Mutating a nanobody against an archaeal IclR-type helix-turn-helix protein

The target was an HTH iclR-type domain-containing protein from a Candidatus Aenigmatarchaeota archaeon. Nobody measured binding here: all structures and outcomes came from a prediction model.

Target sequence: MEKSKRPSFYKNTSENVLKIFDVLKKARDEDGSYLTVSEISRRSGLHRWTVSRTIDMYMSQFLDVVMPEELEHVGVKIKLVRLSDPGIKKDAVLRSIRIKI

Starting nanobody: QVQLQESGGGLVQAGGSLRLSCATSTHTLSEYVFAWFRQAPGKEREFVAVLFPSGTDTDYANSVKNRFTISRDNAKNTVYLQMNSLKPEDTAVYYCAAGKIEPRRNGSYTSLNWGQGTQVTVSS

A model of the two together, with the target as the first chain:
């Protein structure tokens, strides 16, 4: 990809959303556990910055996000994430980000 | 409140290993963040390890990386700290701590609940 060209915004965003969704759906179905951004990054193959940005910009209405501030006081700074409803379908998430570019 | 009881401490020679156990009163370990802390005489309590709700995501203090492993056994409702290559500087009281992660947003903070501690002494 040339340095001066922009990648397809919708295609790249949709791919990142789907990878993150699949990780969160599997965890939600297995035991309902929350995942850190780092764990989502490891399971999805996406960089941590990409995971955090994609969640914050495109997925937040579908997610429970927990930031335990008391743990920050003891040096553990984390954001924990899961699908808010195990019944959320990937199509619903994709529809919410559908933007003609 | 989740109840926590540590065990498995004792006296061990430098280079040795111990496994600490933290028995919990919960049947749903995936609802919690679990951590180990330690406190040596005359020092402040310090972070050792954390286990996140997935049971596979962890973090460690630099001083114990690659020597200590936090884990859990959901069937036994127990969290562990495997301590290898022990050094005299690891001598401390070790505390298990837990913070519940609520199913809905309650979680701008989580109060840690603490066990009573177990003594680890590493002799040279």
């Amino acid at each position: 990809m040339e340095k001066s060209k922009r990648p397809s915004f919708y295609k790249n965003t949709s791919e990142n959303v789907l990878k993150i969704f699949d990780v969160l759906k599997k965890a939600r179905d297995e035991d309902g556990s929350y995942l850190t951004v780092s764990e989502i990054s490891r399971r999805s193959g996406l960089h941590r910055w990409t995971v955090s940005r994609t969640i914050d910009m495109y997925m937040s209405q579908f997610l429970d996000v927990v930031m335990p501030e008391e743990l920050e006081h003891v040096g553990v700074k984390i954001k924990l994430v899961r699908l808010s409803d195990p019944g959320i379908k990937k199509d619903a998430v994709l529809r919410s980000i559908r933007i003609k570019i | 409140q989740v109840q926590l009881q540590e065990s498995g401490g004792g006296l061990v020679q430098a280079g040795g290993s111990l496994r600490l156990s933290c028995a919990t009163s919960t049947h749903t370990l995936s609802e919690y963040v679990f951590a180990w802390f330690r406190q040596a005489p005359g020092k402040e309590r310090e972070f050792v390890a954390v286990l996140f709700p997935s049971g596979t995501d962890t973090d460690y203090a630099n001083s114990v990386k690659n020597r200590f492993t936090i884990s859990r056994d959901n069937a036994k409702n127990t969290v562990y700290l495997q301590m290898n290559s022990l050094k005299p500087e690891d001598t401390a009281v070790y505390y298990c701590a837990a913070g519940k992660i609520e199913p809905r947003r309650n979680g701008s903070y989580t109060s840690l609940n603490w066990g009573q501690g177990t003594q680890v002494t590493v002799s040279s």

Residues are numbered sequentially along each chain, not by an antibody scheme. The starting design, which was the first lead, covered a largely hydrophobic surface. Its framework residues Phe37 and Phe47 met target Val74 and Val76. In CDR2, Val50, Phe52 and Pro53 together covered target Tyr34, Thr36, Val76, Ile78 and Leu80, while Asp57 hydrogen-bonded to target Thr36 and formed a salt bridge with Arg42. In CDR3, Ile101 lay against target Tyr34, Val66 and Leu80, and the Leu112 backbone bonded to target Glu70.

1. Arg104 to Tyr and Ser108 to Ile changed CDR3, where the arginine had no stable contact and the serine grazed target Met67 and Glu69. For predicted binding, the pair was detrimental, and the lead stayed. The model could not place this mutant reliably, leaving the cause open.

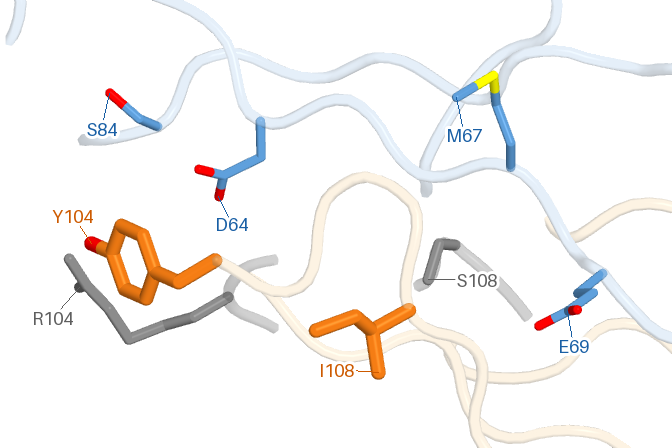
Arg104 to Tyr and Ser108 to Ile near target Asp64, Met67 and Glu69, with old side chains gray, new ones orange and target residues blue. In every panel, a dashed line is a polar contact in that particular model; the description keeps to bonds found in a majority of the models.

2. Ser108 to Lys and Ser111 to Asn replaced serines that skimmed target Met67 and Glu69, and Glu70, respectively. The model reported essentially unaltered binding, so neither was kept. Both new residues stayed peripheral, and the lysine formed no salt bridge despite the nearby glutamate.

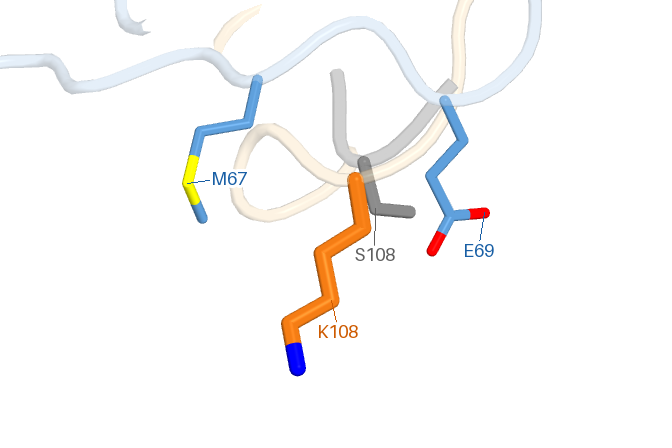
Ser108 to Lys beside target Met67 and Glu69.

3. Val33 to Ile enlarged a CDR1 residue that brushed target Leu71 and Leu80, and Gly99 to Leu added a side chain where CDR3 had no lasting contact. With both in the sequence, predicted affinity was higher, and this became the current lead. Ile33 pressed against both leucines and Leu99 reached target Pro68, Glu70 and Leu71, although the Leu112 backbone bond disappeared. Together they probably buried more hydrophobic surface.

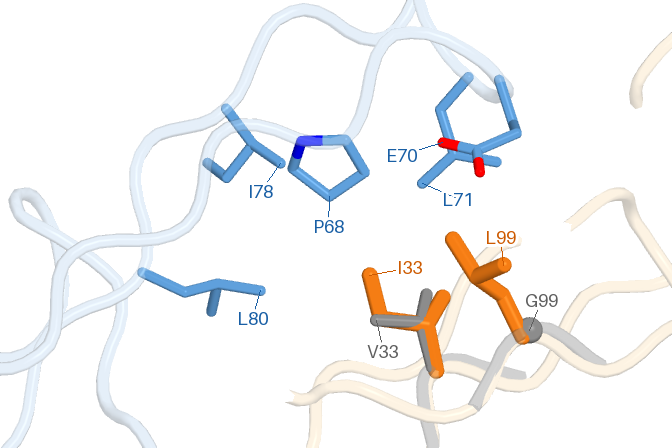
Val33 to Ile and Gly99 to Leu with target Pro68, Glu70, Leu71 and Leu80.

4. Leu99 to Phe and Arg104 to Leu altered the residue against target Pro68, Glu70 and Leu71 and another just reaching Glu70. My read of the prediction was a probable loss in affinity, and the lead stood. Phe99 missed Leu71 and Leu104 made no stable contact, though binder Glu102 gained a salt bridge to target Arg82. Either a poorly fitting ring or the lost positive charge could have been responsible.

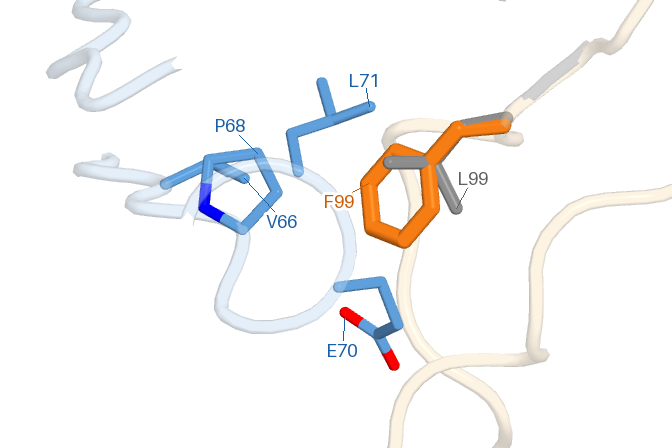
Leu99 to Phe with target Pro68, Glu70 and Leu71.

5. Ser30 to Glu changed a residue lightly touching target Asp31 and Ser33, and Ile101 to Leu reshaped the one on target Tyr34, Val66 and Leu80. The modelled effect on binding was detrimental, and both were dropped. Each kept its neighbours, but Ile33 lost target Leu80 and Leu112 lost target Leu71. Altered branching may have disturbed the packing, or Glu30 may have repelled Asp31.

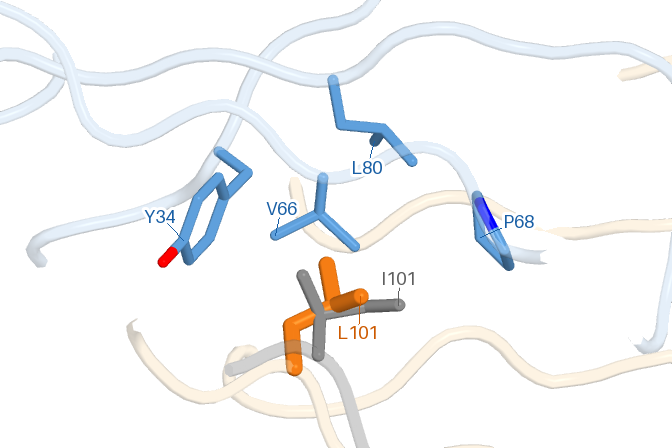
Ile101 to Leu among target Tyr34, Val66 and Leu80.

6. Pro53 to Trp and Asp57 to Gln replaced the proline on target Leu80 and the aspartate bonded to target Thr36 and Arg42. The model returned severely impaired binding, leaving the lead in place. No dependable arrangement emerged. Crowding by tryptophan and loss of the aspartate's charge were both plausible causes.

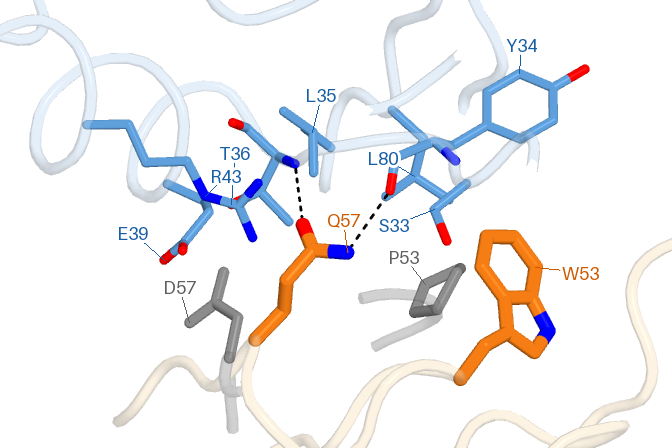
Pro53 to Trp and Asp57 to Gln near target Tyr34, Thr36, Glu39 and Leu80.

7. Ser30 to Tyr, Leu99 to Met and Pro103 to Ala came together. The serine had grazed target Asp31 and Ser33, the leucine had covered Pro68, Glu70 and Leu71, and the proline had brushed Tyr34, Asp64 and Val66. Predicted affinity was about unchanged, and none was retained. Met99 lost Leu71, but Tyr30 leaned on Asp31 and the Leu112 backbone bond to Glu70 returned, so gains may have offset losses.

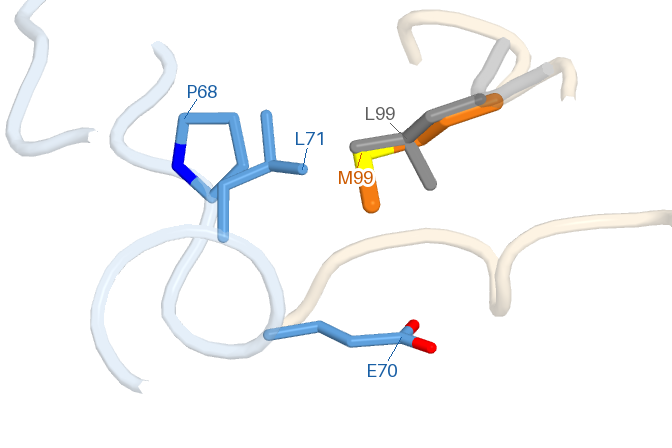
Leu99 to Met with target Pro68, Glu70 and Leu71.

8. Ile33 to Met and Leu112 to Asn changed residues that both touched target Leu71, with Ile33 also on Leu80. I read the prediction as probably no real difference, and the lead was unchanged. Met33 additionally reached target Pro68, perhaps compensating as Asn112 and Leu99 let go of Leu71.

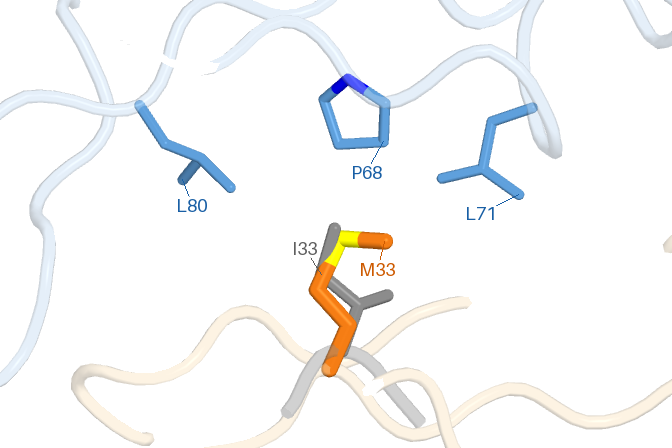
Ile33 to Met with target Pro68, Leu71 and Leu80.

9. Leu99 to Ile and Glu102 to Asp altered the contact with target Pro68, Glu70 and Leu71 and a glancing one with Tyr34 and Val66. In computed binding, the pair was neutral and was set aside. Ile99 gave up Pro68, which Ile33 picked up while leaving Leu71. These hydrophobic side chains seemed able to trade partners.

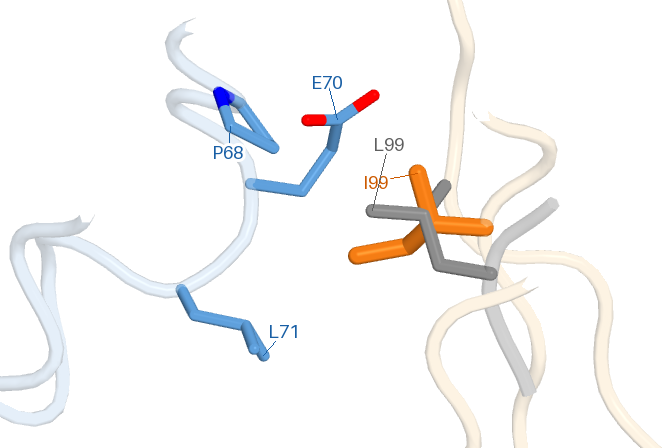
Leu99 to Ile with target Pro68, Glu70 and Leu71.

10. Ser30 to Lys and Thr110 to Tyr replaced a serine skimming target Asp31 and Ser33 and a threonine hydrogen-bonded to target Glu70. The model indicated impaired binding, so the lead remained. Lys30 bonded to the Asp31 backbone, and Tyr110 spread over target Val66, Pro68 and Glu70, but Leu99 lost Glu70 and Leu112 lost Leu71. The ring may have displaced better-fitting neighbours.

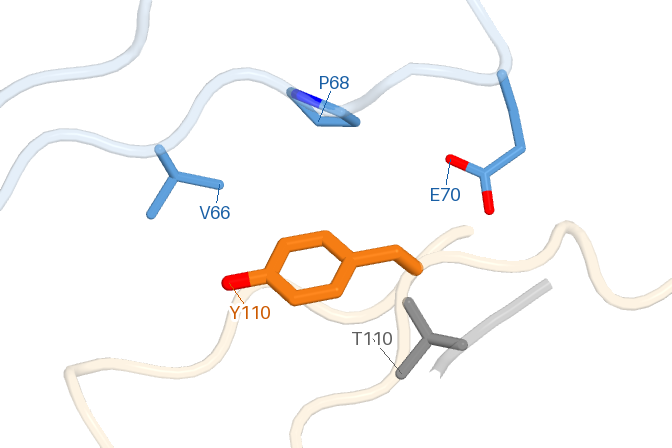
Thr110 to Tyr with target Val66, Pro68 and Glu70.

11. Pro53 to Gly and Asp57 to Asn revisited the residues on target Leu80 and on Thr36 and Arg42. Once these were in, expected affinity was far lower, and they were discarded. Gly53 left Leu80, while Asn57 kept the Thr36 hydrogen bond but lost the salt bridge. The charge, proline's packing and rigidity, or both probably mattered.

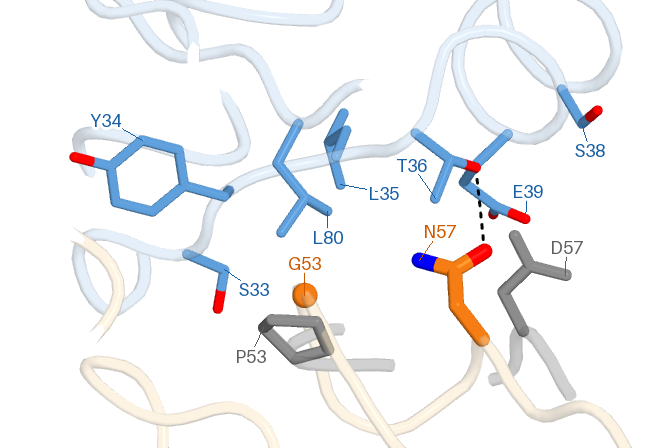
Pro53 to Gly and Asp57 to Asn with target Tyr34, Thr36, Glu39 and Leu80.

12. Ile33 to Phe, Phe52 to Asn and Pro53 to Lys changed residues that together covered target Thr36, Leu71, Val76, Ile78 and Leu80. I took the prediction as a probable large loss in affinity, and the lead held. The model found no trustworthy placement. Polar side chains likely suited this greasy surface poorly, though Phe33 might also have crowded it.

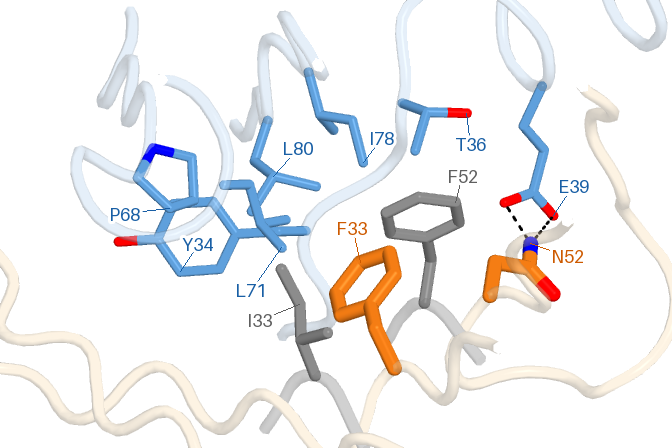
Ile33 to Phe and Phe52 to Asn near target Thr36, Leu71, Ile78 and Leu80.

13. Phe52 to Leu, at the contact with target Thr36, Val76 and Ile78, accompanied Ile101 to Leu, on target Tyr34, Val66 and Leu80. For modelled binding, this was strongly detrimental and went no further. Leu101 kept its partners, whereas Leu52 held only Ile78. Mutant 5 also carried Leu101 and suffered less, hinting that Leu52 reached too little of the surface.

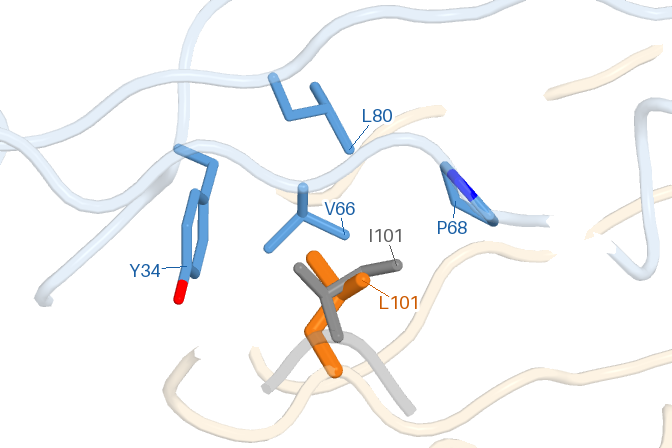
Ile101 to Leu among target Tyr34, Val66 and Leu80.

14. Thr56 to Asn replaced a hydrogen-bond partner of target Glu39, and Ile101 to Phe enlarged the residue on target Tyr34, Val66 and Leu80. The model's verdict was impaired binding, and neither was adopted. Phe101 kept those neighbours, but Asn56 lost the bond and Asp57 lost its bridge to target Arg42. Disruption of this polar cluster was a plausible cause, as was the ring's bulk.

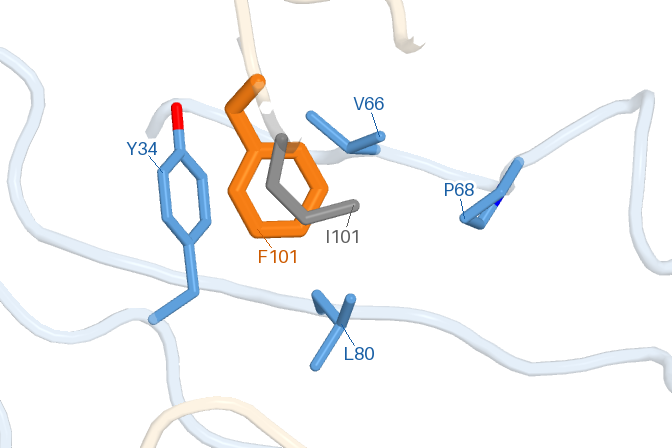
Ile101 to Phe among target Tyr34, Val66 and Leu80.

15. Tyr109 to Pro changed a residue without a stable contact, and Thr110 to Ser trimmed one hydrogen-bonded to target Glu70. With these in place, predicted affinity was higher, making this the current lead. Ser110 kept the bond and Pro109 stayed clear of the target. Elsewhere, Ser30 bonded to the target's Asp31 backbone and Phe47 gained target Val74, while Leu99 lost Leu71. Local contacts did not explain the gain; proline may have favored a useful loop shape.

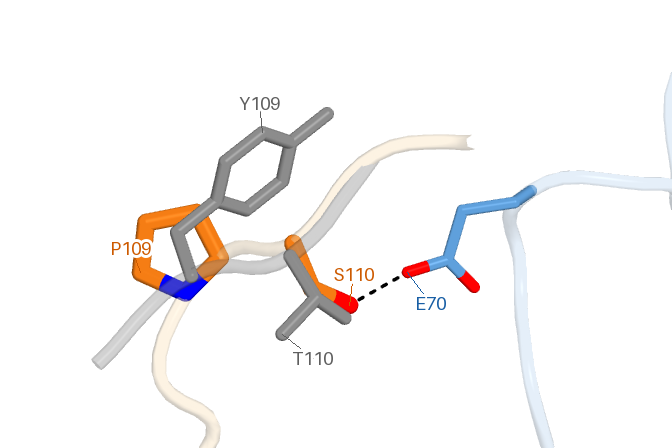
Tyr109 to Pro and Thr110 to Ser near target Glu70.

16. Ser30 to Gly, Phe52 to Tyr and Arg104 to Lys changed residues that were, respectively, bonded to target Asp31, resting on Thr36, Val76 and Ile78, and salt-bridged to Glu70. My reading of the model was a probable loss in affinity, so mutant 15 remained the lead. Tyr52 kept its contacts, Gly30 bonded instead to the target's Tyr34 backbone, and Lys104 lost the bridge. That loss may have contributed, despite a new bridge between binder Glu31 and target Arg82.

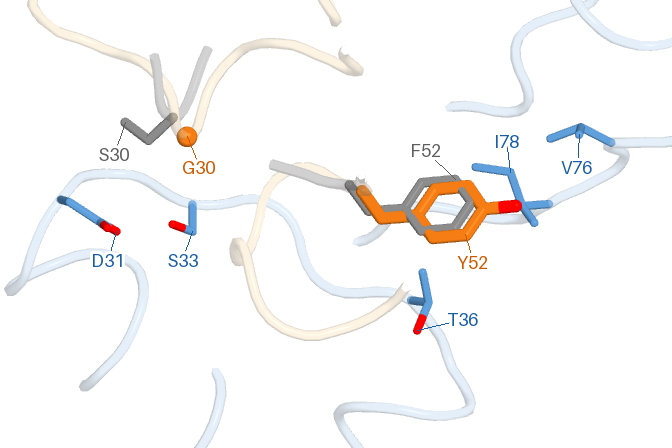
Ser30 to Gly and Phe52 to Tyr with target Asp31, Thr36, Val76 and Ile78.

17. Ile33 to Val, Phe52 to Met and Leu112 to Ile altered residues touching, respectively, target Leu71 and Leu80; Thr36, Val76 and Ile78; and Leu71. In predicted binding, the combination was beneficial and became the lead. Val33 met Leu71 and Ile78, Met52 kept Thr36 and Ile78, and Ile112 covered Glu70 and Leu71. Leu99 regained Leu71, although Ser110 lost its bond to Glu70. Collective repacking probably helped, and flexible methionine reached Thr36 where Leu52 had not.

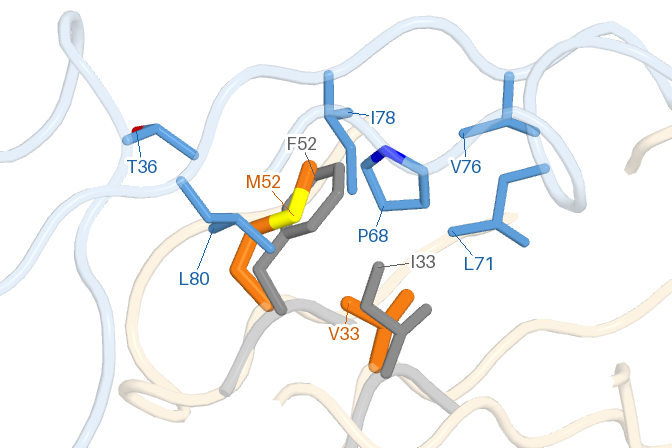
Ile33 to Val and Phe52 to Met with target Thr36, Leu71, Ile78 and Leu80.

Mutant 17 was the best design overall, with a confidently modelled interface and much better predicted binding than the start. It carried Phe52 to Met, Gly99 to Leu, Tyr109 to Pro, Thr110 to Ser and Leu112 to Ile, with position 33 back at valine.

Final nanobody: QVQLQESGGGLVQAGGSLRLSCATSTHTLSEYVFAWFRQAPGKEREFVAVLMPSGTDTDYANSVKNRFTISRDNAKNTVYLQMNSLKPEDTAVYYCAALKIEPRRNGSPSSINWGQGTQVTVSS

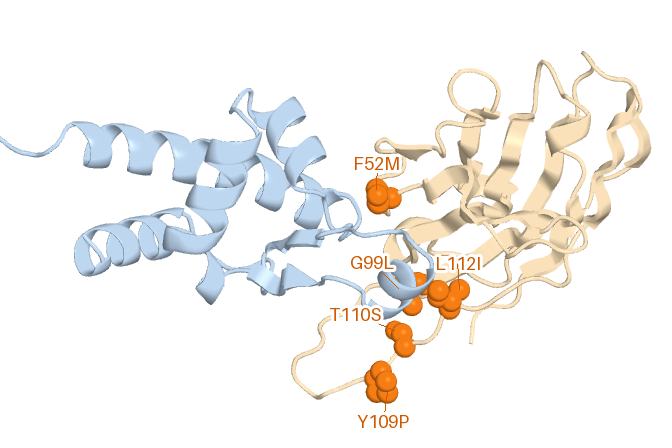
The final complex, with the target pale blue, the binder pale orange and side chains differing from the start as orange spheres.

The predictions favored covering this target's hydrophobic surface with moderately sized nonpolar side chains, though no mutation was tested alone. Binder Val33, Leu99 and Ile112 surrounded target Leu71, Met52 met Thr36 and Ile78, Pro53 met Leu80, and Ile101 sat on Tyr34, Val66 and Leu80. Framework Phe37 and Phe47 covered target Val74 and Val76.

Around the edge, they favored complementary polar groups: binder Ser30 at target Asp31, Thr56 at Glu39 and Arg43, Asp57 at Thr36 and Arg42, and Arg104 and Arg105 at Glu70 and Asp64, respectively. A compact Pro109 and Ser110 suited CDR3. Every mutant that replaced Pro53, Asp57, Ile101 or Arg104 was predicted to bind worse, as were those with leucine, asparagine or tyrosine at 52 or an aromatic ring at 33, 99 or 110, so those are the changes to avoid first.